Engineer: The target is a DUF5655 domain-containing protein from Candidatus Lokiarchaeota archaeon.

Target sequence: MEDKYSDTIQKEIEVINRYLTQWDNLFSKEIKYYAEGWSVNLREKTIYPRYIVIFKAYNQNSFSIKSFEIHNNLIGKEHYKDLYFIDNITSLDALLGEIKNIFYGKDILSSVKNEHFKT

Starting binder: MSIARRFFSRKMRVLRKLSDELSKQGIKLPSSESVASVVRDILFSGDVKDKDDDEVVAILMEYIRREQRRQ

Predicted starting complex, target first:
């Protein structure tokens, strides 16, 4: 049992982890602990990966999500691409909703691309 | 600046500088997940918190060059 982390943190991680299993064939995931908080790190299983990082500071009751790409010289295109940052996600239910929007919105649906090509 | 925004801001700034330097030198970023994980771990280790961004980029560049020579 991990005595230095609260039951709340472990339950939050478990809920997030179980929700993310529906995309295990598309993304690898890793849980990391830092001095200021913890994260769930997602990396797309492709040669041009998107990265998605879900973060919560230990001393805050909110989550954030950051997404980006980095594709140095592999395809002759923009090498760093800042995709999305959402801060102040104030509940676990709101977090799962944002994850859904990311996977069914800009990040997943961009392979079907009608929104991206309009710009 | 929120804790989350500060946490990501330095990481993204260093990654952008690293990507620019790899492009300048014609070095391809290794696609290995283990190399990407080590790059992230170096960014957030105590060993680099007192170093400026250019010093961190130099550390990461040397690690990447060593990994390319081993492959």

Analyst: Every structure and binding outcome here is a computational prediction, not a measurement.

Engineer: How would binding shift with leucine in place of the binder's Phe7 and proline in place of Leu29? Phe7 touches the target's Tyr34, Glu36 and Phe55, and Leu29 its Ile70.

Analyst: It would probably strengthen, making this mutant the incumbent. Leu7 keeps only Phe55, and Pro29 has no steady contact. The binder repositions, bringing its Arg6 into a salt bridge with the target's Glu36. The new fit may help, but neither change can be credited alone.

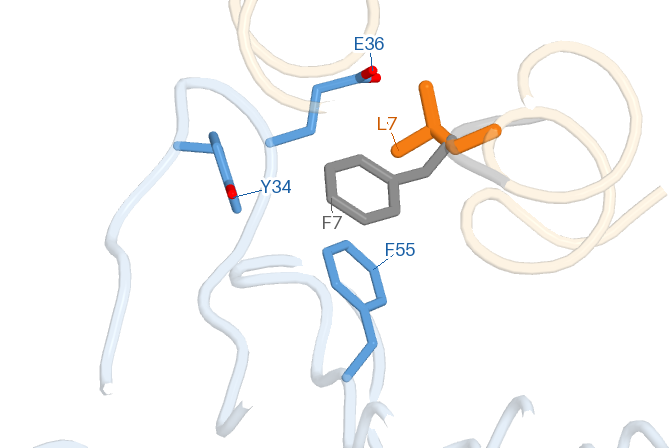
Leucine replacing Phe7 near the target's Tyr34, Glu36 and Phe55, with the old side chain gray, the new orange and target residues blue. Throughout, dashed lines are the polar contacts of just the one model drawn; the discussion ignores those that don't recur across predictions.

Engineer: Is phenylalanine in place of Asp20, which touches the target's Lys77, worth pursuing?

Analyst: Yes, it is predicted to bind far better and becomes the incumbent. Phe20 meets the target's Ile75 and Gly76, a nonpolar patch that plausibly suits a ring better than a charge. The binder's Arg16 also settles against that loop, at Gly76 and Lys77.

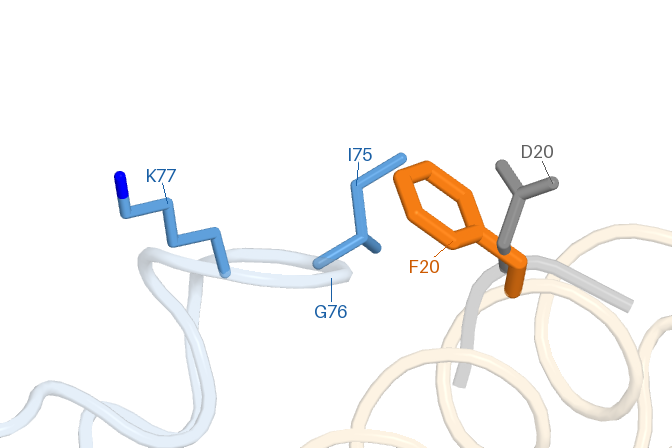
Phenylalanine replacing Asp20 beside the target's Ile75, Gly76 and Lys77.

Engineer: How does methionine in place of Leu15, which rests on the target's Tyr80, affect affinity?

Analyst: It probably lowers it sharply, so leucine stays. Met15 still touches Tyr80, but the binder's Arg16 leaves the target's Gly76 and Lys77, and Met12 loses the target's Phe68. Branched leucine may brace its neighbours better than flexible methionine.

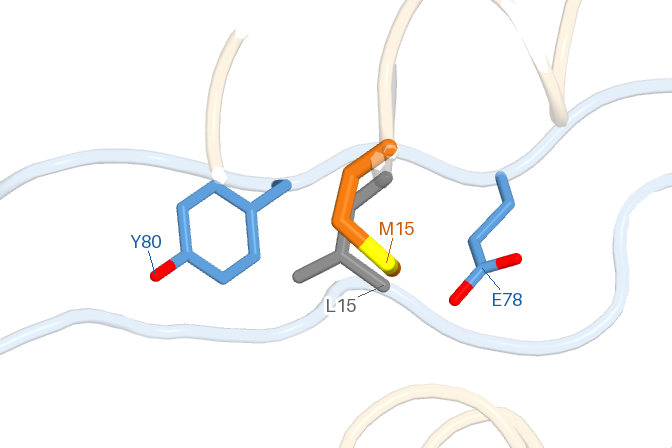
Methionine replacing Leu15 near the target's Glu78 and Tyr80.

Engineer: Is it a downgrade to put asparagine in place of Ala4 and tyrosine in place of Arg40? Ala4 touches the target's Phe55 and Phe85; Arg40 contacts its Glu30, Tyr34 and Asn41.

Analyst: Yes, a large predicted downgrade, and we discard it. No reliable bound arrangement emerges. Polar asparagine may sit badly between aromatic rings, or tyrosine may be too bulky.

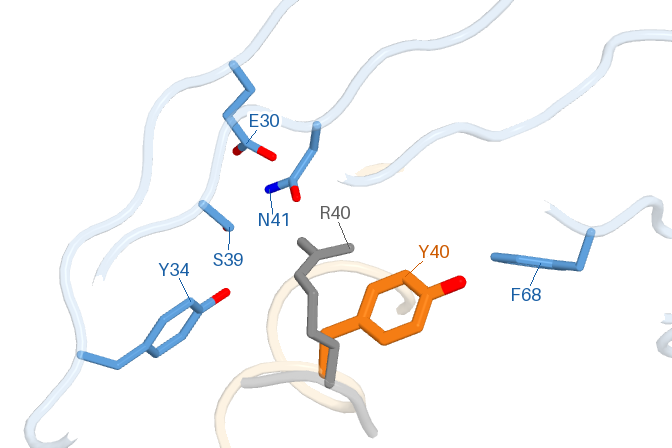
Tyrosine replacing Arg40, overlaid on the earlier pose, near the target's Glu30, Tyr34 and Asn41.

Engineer: How would binding shift with proline in place of Arg16 and glycine in place of Ser32? Arg16 touches the target's Gly76, Lys77, Tyr80 backbone and Asp82. Ser32 touches its Ile70 and hydrogen-bonds to Asn72, His79 and Tyr80.

Analyst: It would likely weaken greatly, so neither is kept. Pro16 still meets the loop but loses the Asp82 salt bridge, while Gly32 loses the hydrogen bonds. Both replacements also tend to destabilize helices.

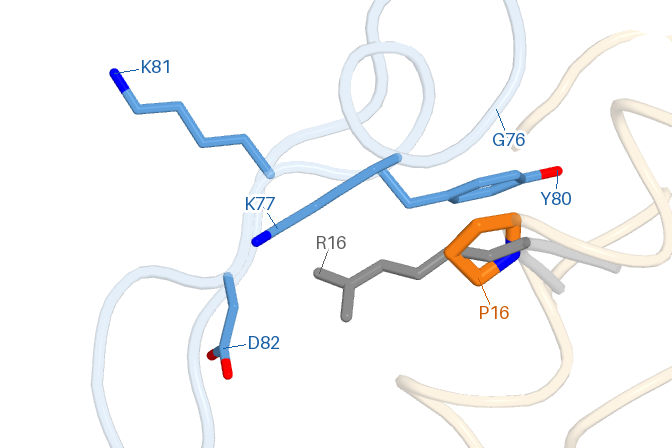
Proline replacing Arg16 near the target's Gly76, Lys77, Tyr80 and Asp82.

Engineer: Is lysine in place of Glu33, with alanine in place of Ser45, worth pursuing? Glu33 bonds with the target's Arg43 and Tyr51; Ser45 grazes its Tyr34 and Ala35.

Analyst: No, it is predicted to bind far worse, with no dependable placement. A positive charge facing Arg43 is a plausible cause, though the changes aren't separated.

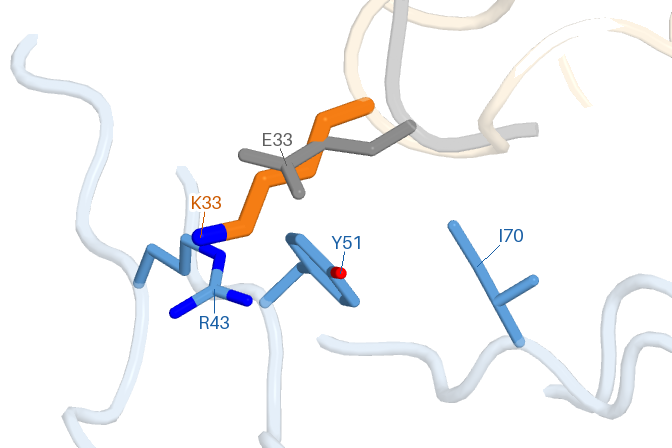
Lysine replacing Glu33, overlaid on the earlier pose, near the target's Arg43 and Tyr51.

Engineer: How do glutamine in place of Arg5 and methionine in place of Leu7 affect affinity? The originals lie against the target's Phe85 and Phe55, respectively.

Analyst: They probably lower it steeply, and both are dropped. The model cannot place this binder with confidence, so contacts offer no explanation.

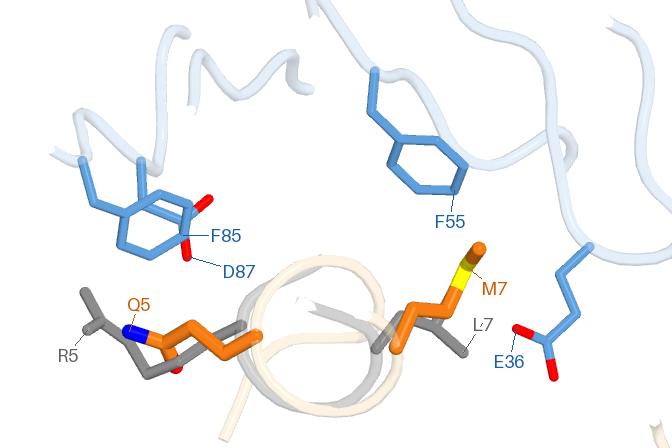
Glutamine replacing Arg5 and methionine replacing Leu7 near the target's Phe55 and Phe85.

Engineer: Is isoleucine in place of Val35, with glutamine in place of Arg40, a downgrade? Val35 brushes the target's Tyr80; Arg40 forms a salt bridge with its Glu30 and contacts Tyr34 and Asn41.

Analyst: No, a predicted upgrade, and the new incumbent. Ile35 still only brushes Tyr80. Gln40 gives up the salt bridge but hydrogen-bonds to the target's Tyr34, Ser39 and Asn41, and the binder's Lys11 gains the target's Phe68. An amide may suit that polar cluster, though isoleucine could contribute too.

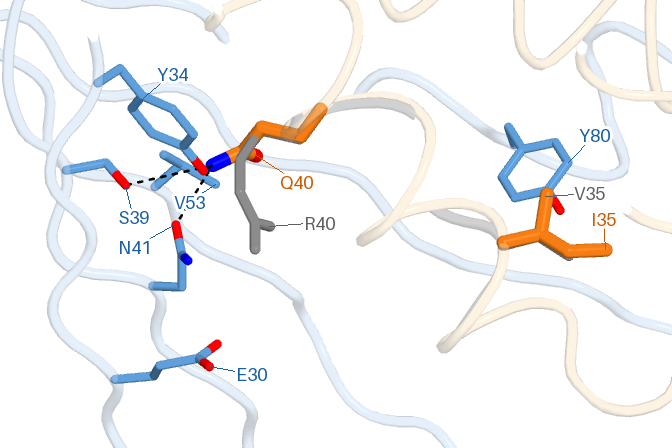
Glutamine replacing Arg40 and isoleucine replacing Val35 near the target's Tyr34, Ser39, Asn41 and Tyr80.

Engineer: How would binding shift with methionine in place of Leu15 and arginine in place of Lys49? Leu15 touches the target's Tyr80, and Lys49 skims its Glu36.

Analyst: It would likely weaken, so the incumbent stands. Arg49 forms a salt bridge with Glu36 and Met15 keeps Tyr80, but the binder's Arg16 again loses the target's Gly76 and Lys77, which may matter more.

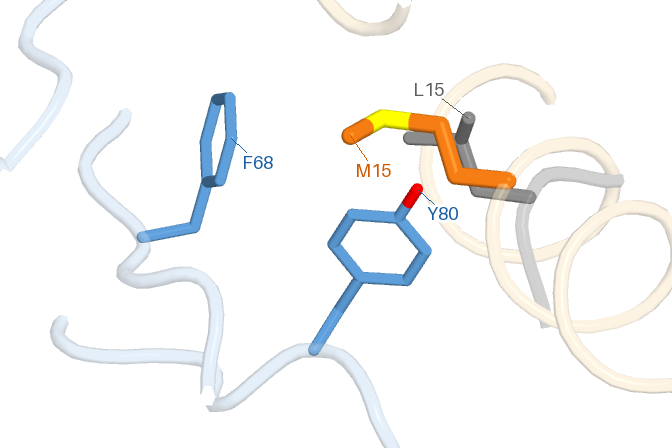
Methionine replacing Leu15 near the target's Phe68 and Tyr80.

Engineer: Is isoleucine in place of Lys11, with methionine in place of Leu15, worth pursuing? Lys11 lies against the target's Phe68, and Leu15 against its Tyr80.

Analyst: No, predicted binding is much worse. Met15 holds Tyr80, but Ile11, perhaps too short, has no steady partner. The binder's Arg16 slips off the target's loop once more.

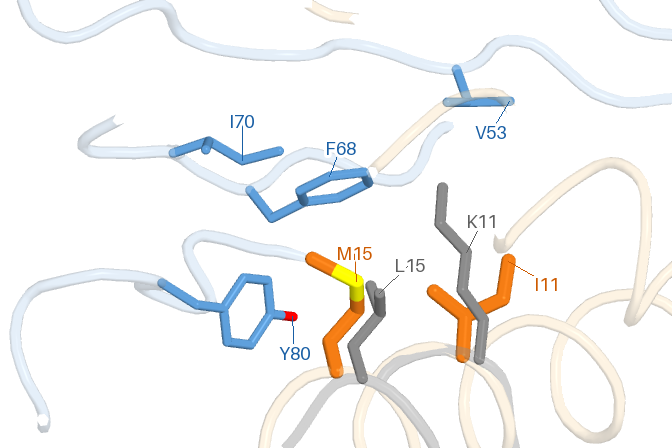
Isoleucine replacing Lys11 and methionine replacing Leu15 near the target's Phe68 and Tyr80.

Engineer: How does arginine in place of Lys49 alone affect affinity? The lysine only skims the target's Glu36.

Analyst: It probably leaves it unchanged, so lysine stays. The Glu36 salt bridge forms, but may be worth little from a flexible loop. That points to methionine as the liability in their earlier pairing.

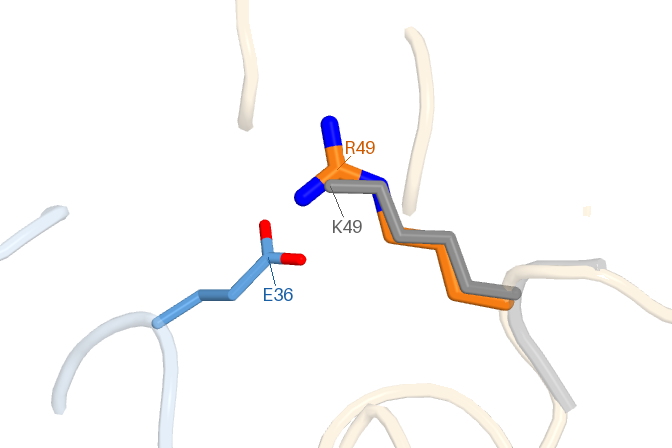
Arginine replacing Lys49 beside the target's Glu36.

Engineer: Is glycine in place of Ala4, with phenylalanine in place of Met12, a downgrade? Ala4 touches the target's Phe55 and Phe85, and Met12 its Lys66, Phe68, Tyr80 and Asp82.

Analyst: Yes, a severe predicted downgrade without a credible docked structure, so we discard it. Glycine removes a packing methyl group, and a rigid ring may not fit methionine's space. Either could be responsible.

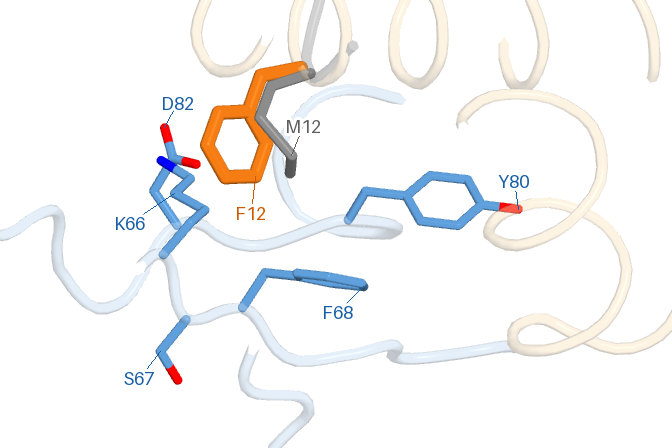
Phenylalanine replacing Met12, overlaid on the earlier pose, near the target's Lys66, Phe68, Tyr80 and Asp82.

Engineer: How would binding shift with arginine in place of Lys11 and glutamate in place of Asp41? Lys11 touches the target's Phe68; Asp41 bonds with its Lys32 and Tyr34.

Analyst: It would likely weaken greatly, so neither is kept. Arg11 retains Phe68 and Glu41 the Lys32 salt bridge, but the Tyr34 hydrogen bond disappears. Side-chain length may matter here as well as charge.

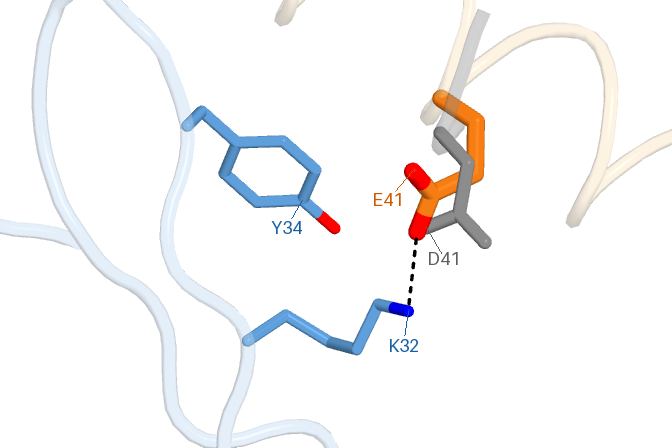
Glutamate replacing Asp41 beside the target's Lys32 and Tyr34.

Engineer: Is tryptophan in place of Arg5, with methionine in place of Ser32, worth pursuing? Arg5 touches the target's Phe85, and Ser32 its Ile70, Asn72, His79 and Tyr80.

Analyst: No, it is predicted to bind far worse, with its placement uncertain. Methionine lacks serine's hydrogen-bonding hydroxyl, and either larger residue might crowd the interface.

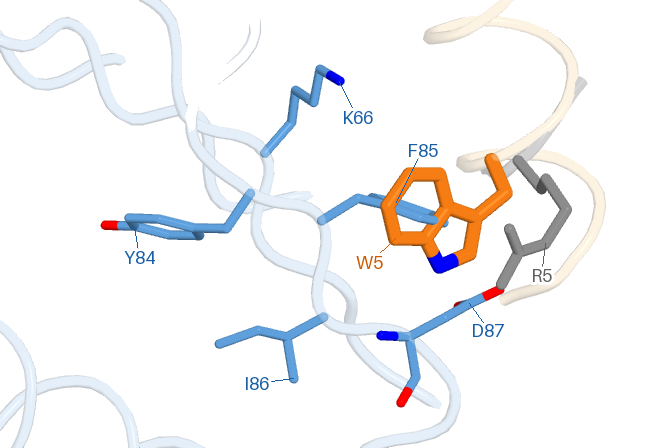
Tryptophan replacing Arg5, overlaid on the earlier pose, near the target's Lys66, Phe85 and Asp87.

Engineer: How do phenylalanine in place of Arg5 and serine in place of Phe44 affect affinity? Arg5 touches the target's Phe85, and Phe44 its Tyr34 and Phe55.

Analyst: They probably lower it drastically, and both are dropped. No trustworthy pose appears. Serine presumably forfeits the aromatic packing, but every mutant lacking Arg5 also fares badly, always alongside another change.

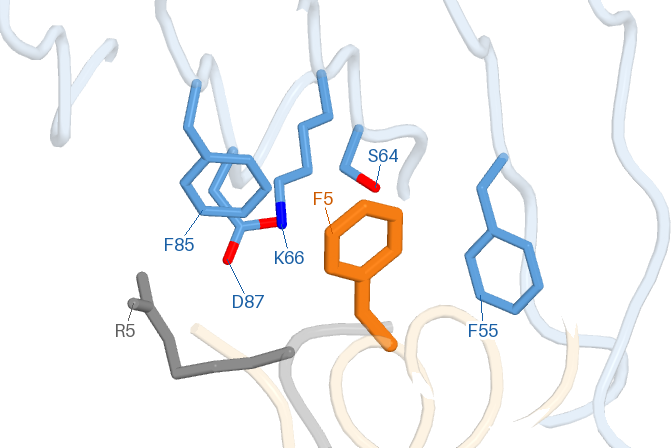
Phenylalanine replacing Arg5 near the target's Phe55, Phe85 and Asp87.

Engineer: On this incumbent, is methionine in place of Leu15 alone a downgrade? The leucine still touches the target's Tyr80.

Analyst: Yes, a predicted downgrade, so leucine remains. Met15 moves toward the target's Phe68 and Ile70, while the binder's Arg16 and Ser19 lose their hold on the target's Gly76. Leucine again seems to keep the helix seated against that loop.

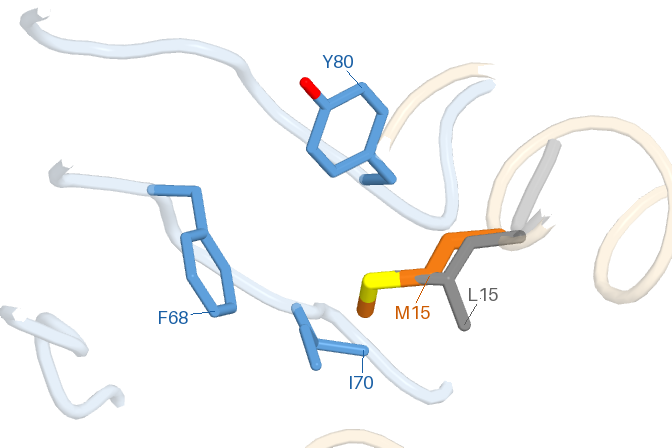
Methionine replacing Leu15 near the target's Phe68, Ile70 and Tyr80.

Engineer: How would binding shift with tryptophan in place of Leu7, which rests on the target's Phe55?

Analyst: It would likely weaken greatly, and we keep leucine. The binder shifts and Trp7 finds no steady contact, suggesting that its double ring is too large for this site.

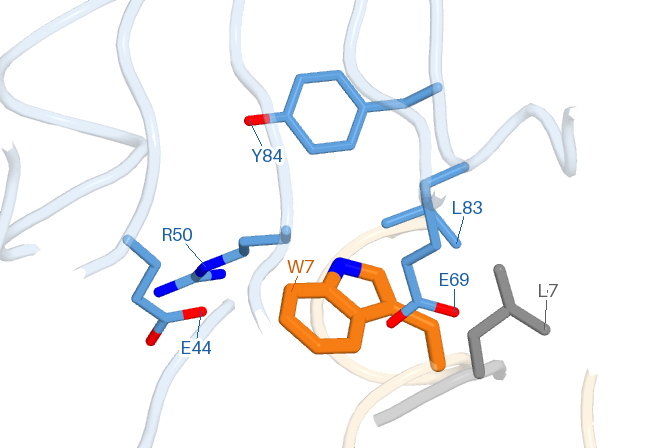
Tryptophan replacing Leu7, with the old binder overlaid on the new pose, near the target's Glu44, Arg50, Glu69, Leu83 and Tyr84.

Engineer: Which design is best overall?

Analyst: The incumbent carrying Leu7, Phe20, Pro29, Ile35 and Gln40. It is predicted to bind far better than the start, with a confidently modelled interface.

Final binder: MSIARRLFSRKMRVLRKLSFELSKQGIKPPSSESIASVVQDILFSGDVKDKDDDEVVAILMEYIRREQRRQ

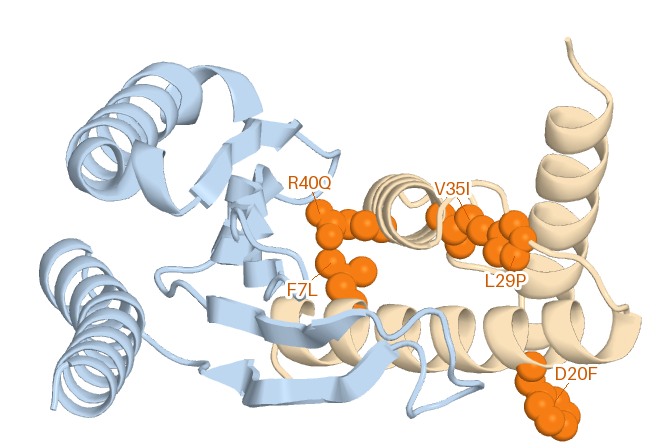
The final complex, with the target pale blue, the binder pale orange and side chains that differ from the start as orange spheres.

Engineer: What does this target want from a binder?

Analyst: The predictions favor closely fitted packing on the target's Phe55, Phe68, Tyr80 and Phe85. The binder supplies it through small Ala4, aliphatic Leu7, Met12 and Leu15, aromatic Phe8 and Phe44, and the long chains of Arg5 and Lys11. They also favor Arg16 and Ser19 holding the target's loop around Gly76. Phenylalanine at binder position 20 brings the largest predicted gain, although its own contact does not persist in the final model.

On the second helix, they favor polar partners: Ser32 for the target's Asn72 and His79, Glu33 for its Arg43, Gln40 for its Tyr34, Ser39 and Asn41, and Asp41 for its Lys32 and Tyr34.

The clearest changes to avoid are methionine at binder position 15 and tryptophan at 7. Proline or glycine in the helices, a positive charge at 33 and losing Arg5 also look unfavorable, though that evidence comes only from paired changes.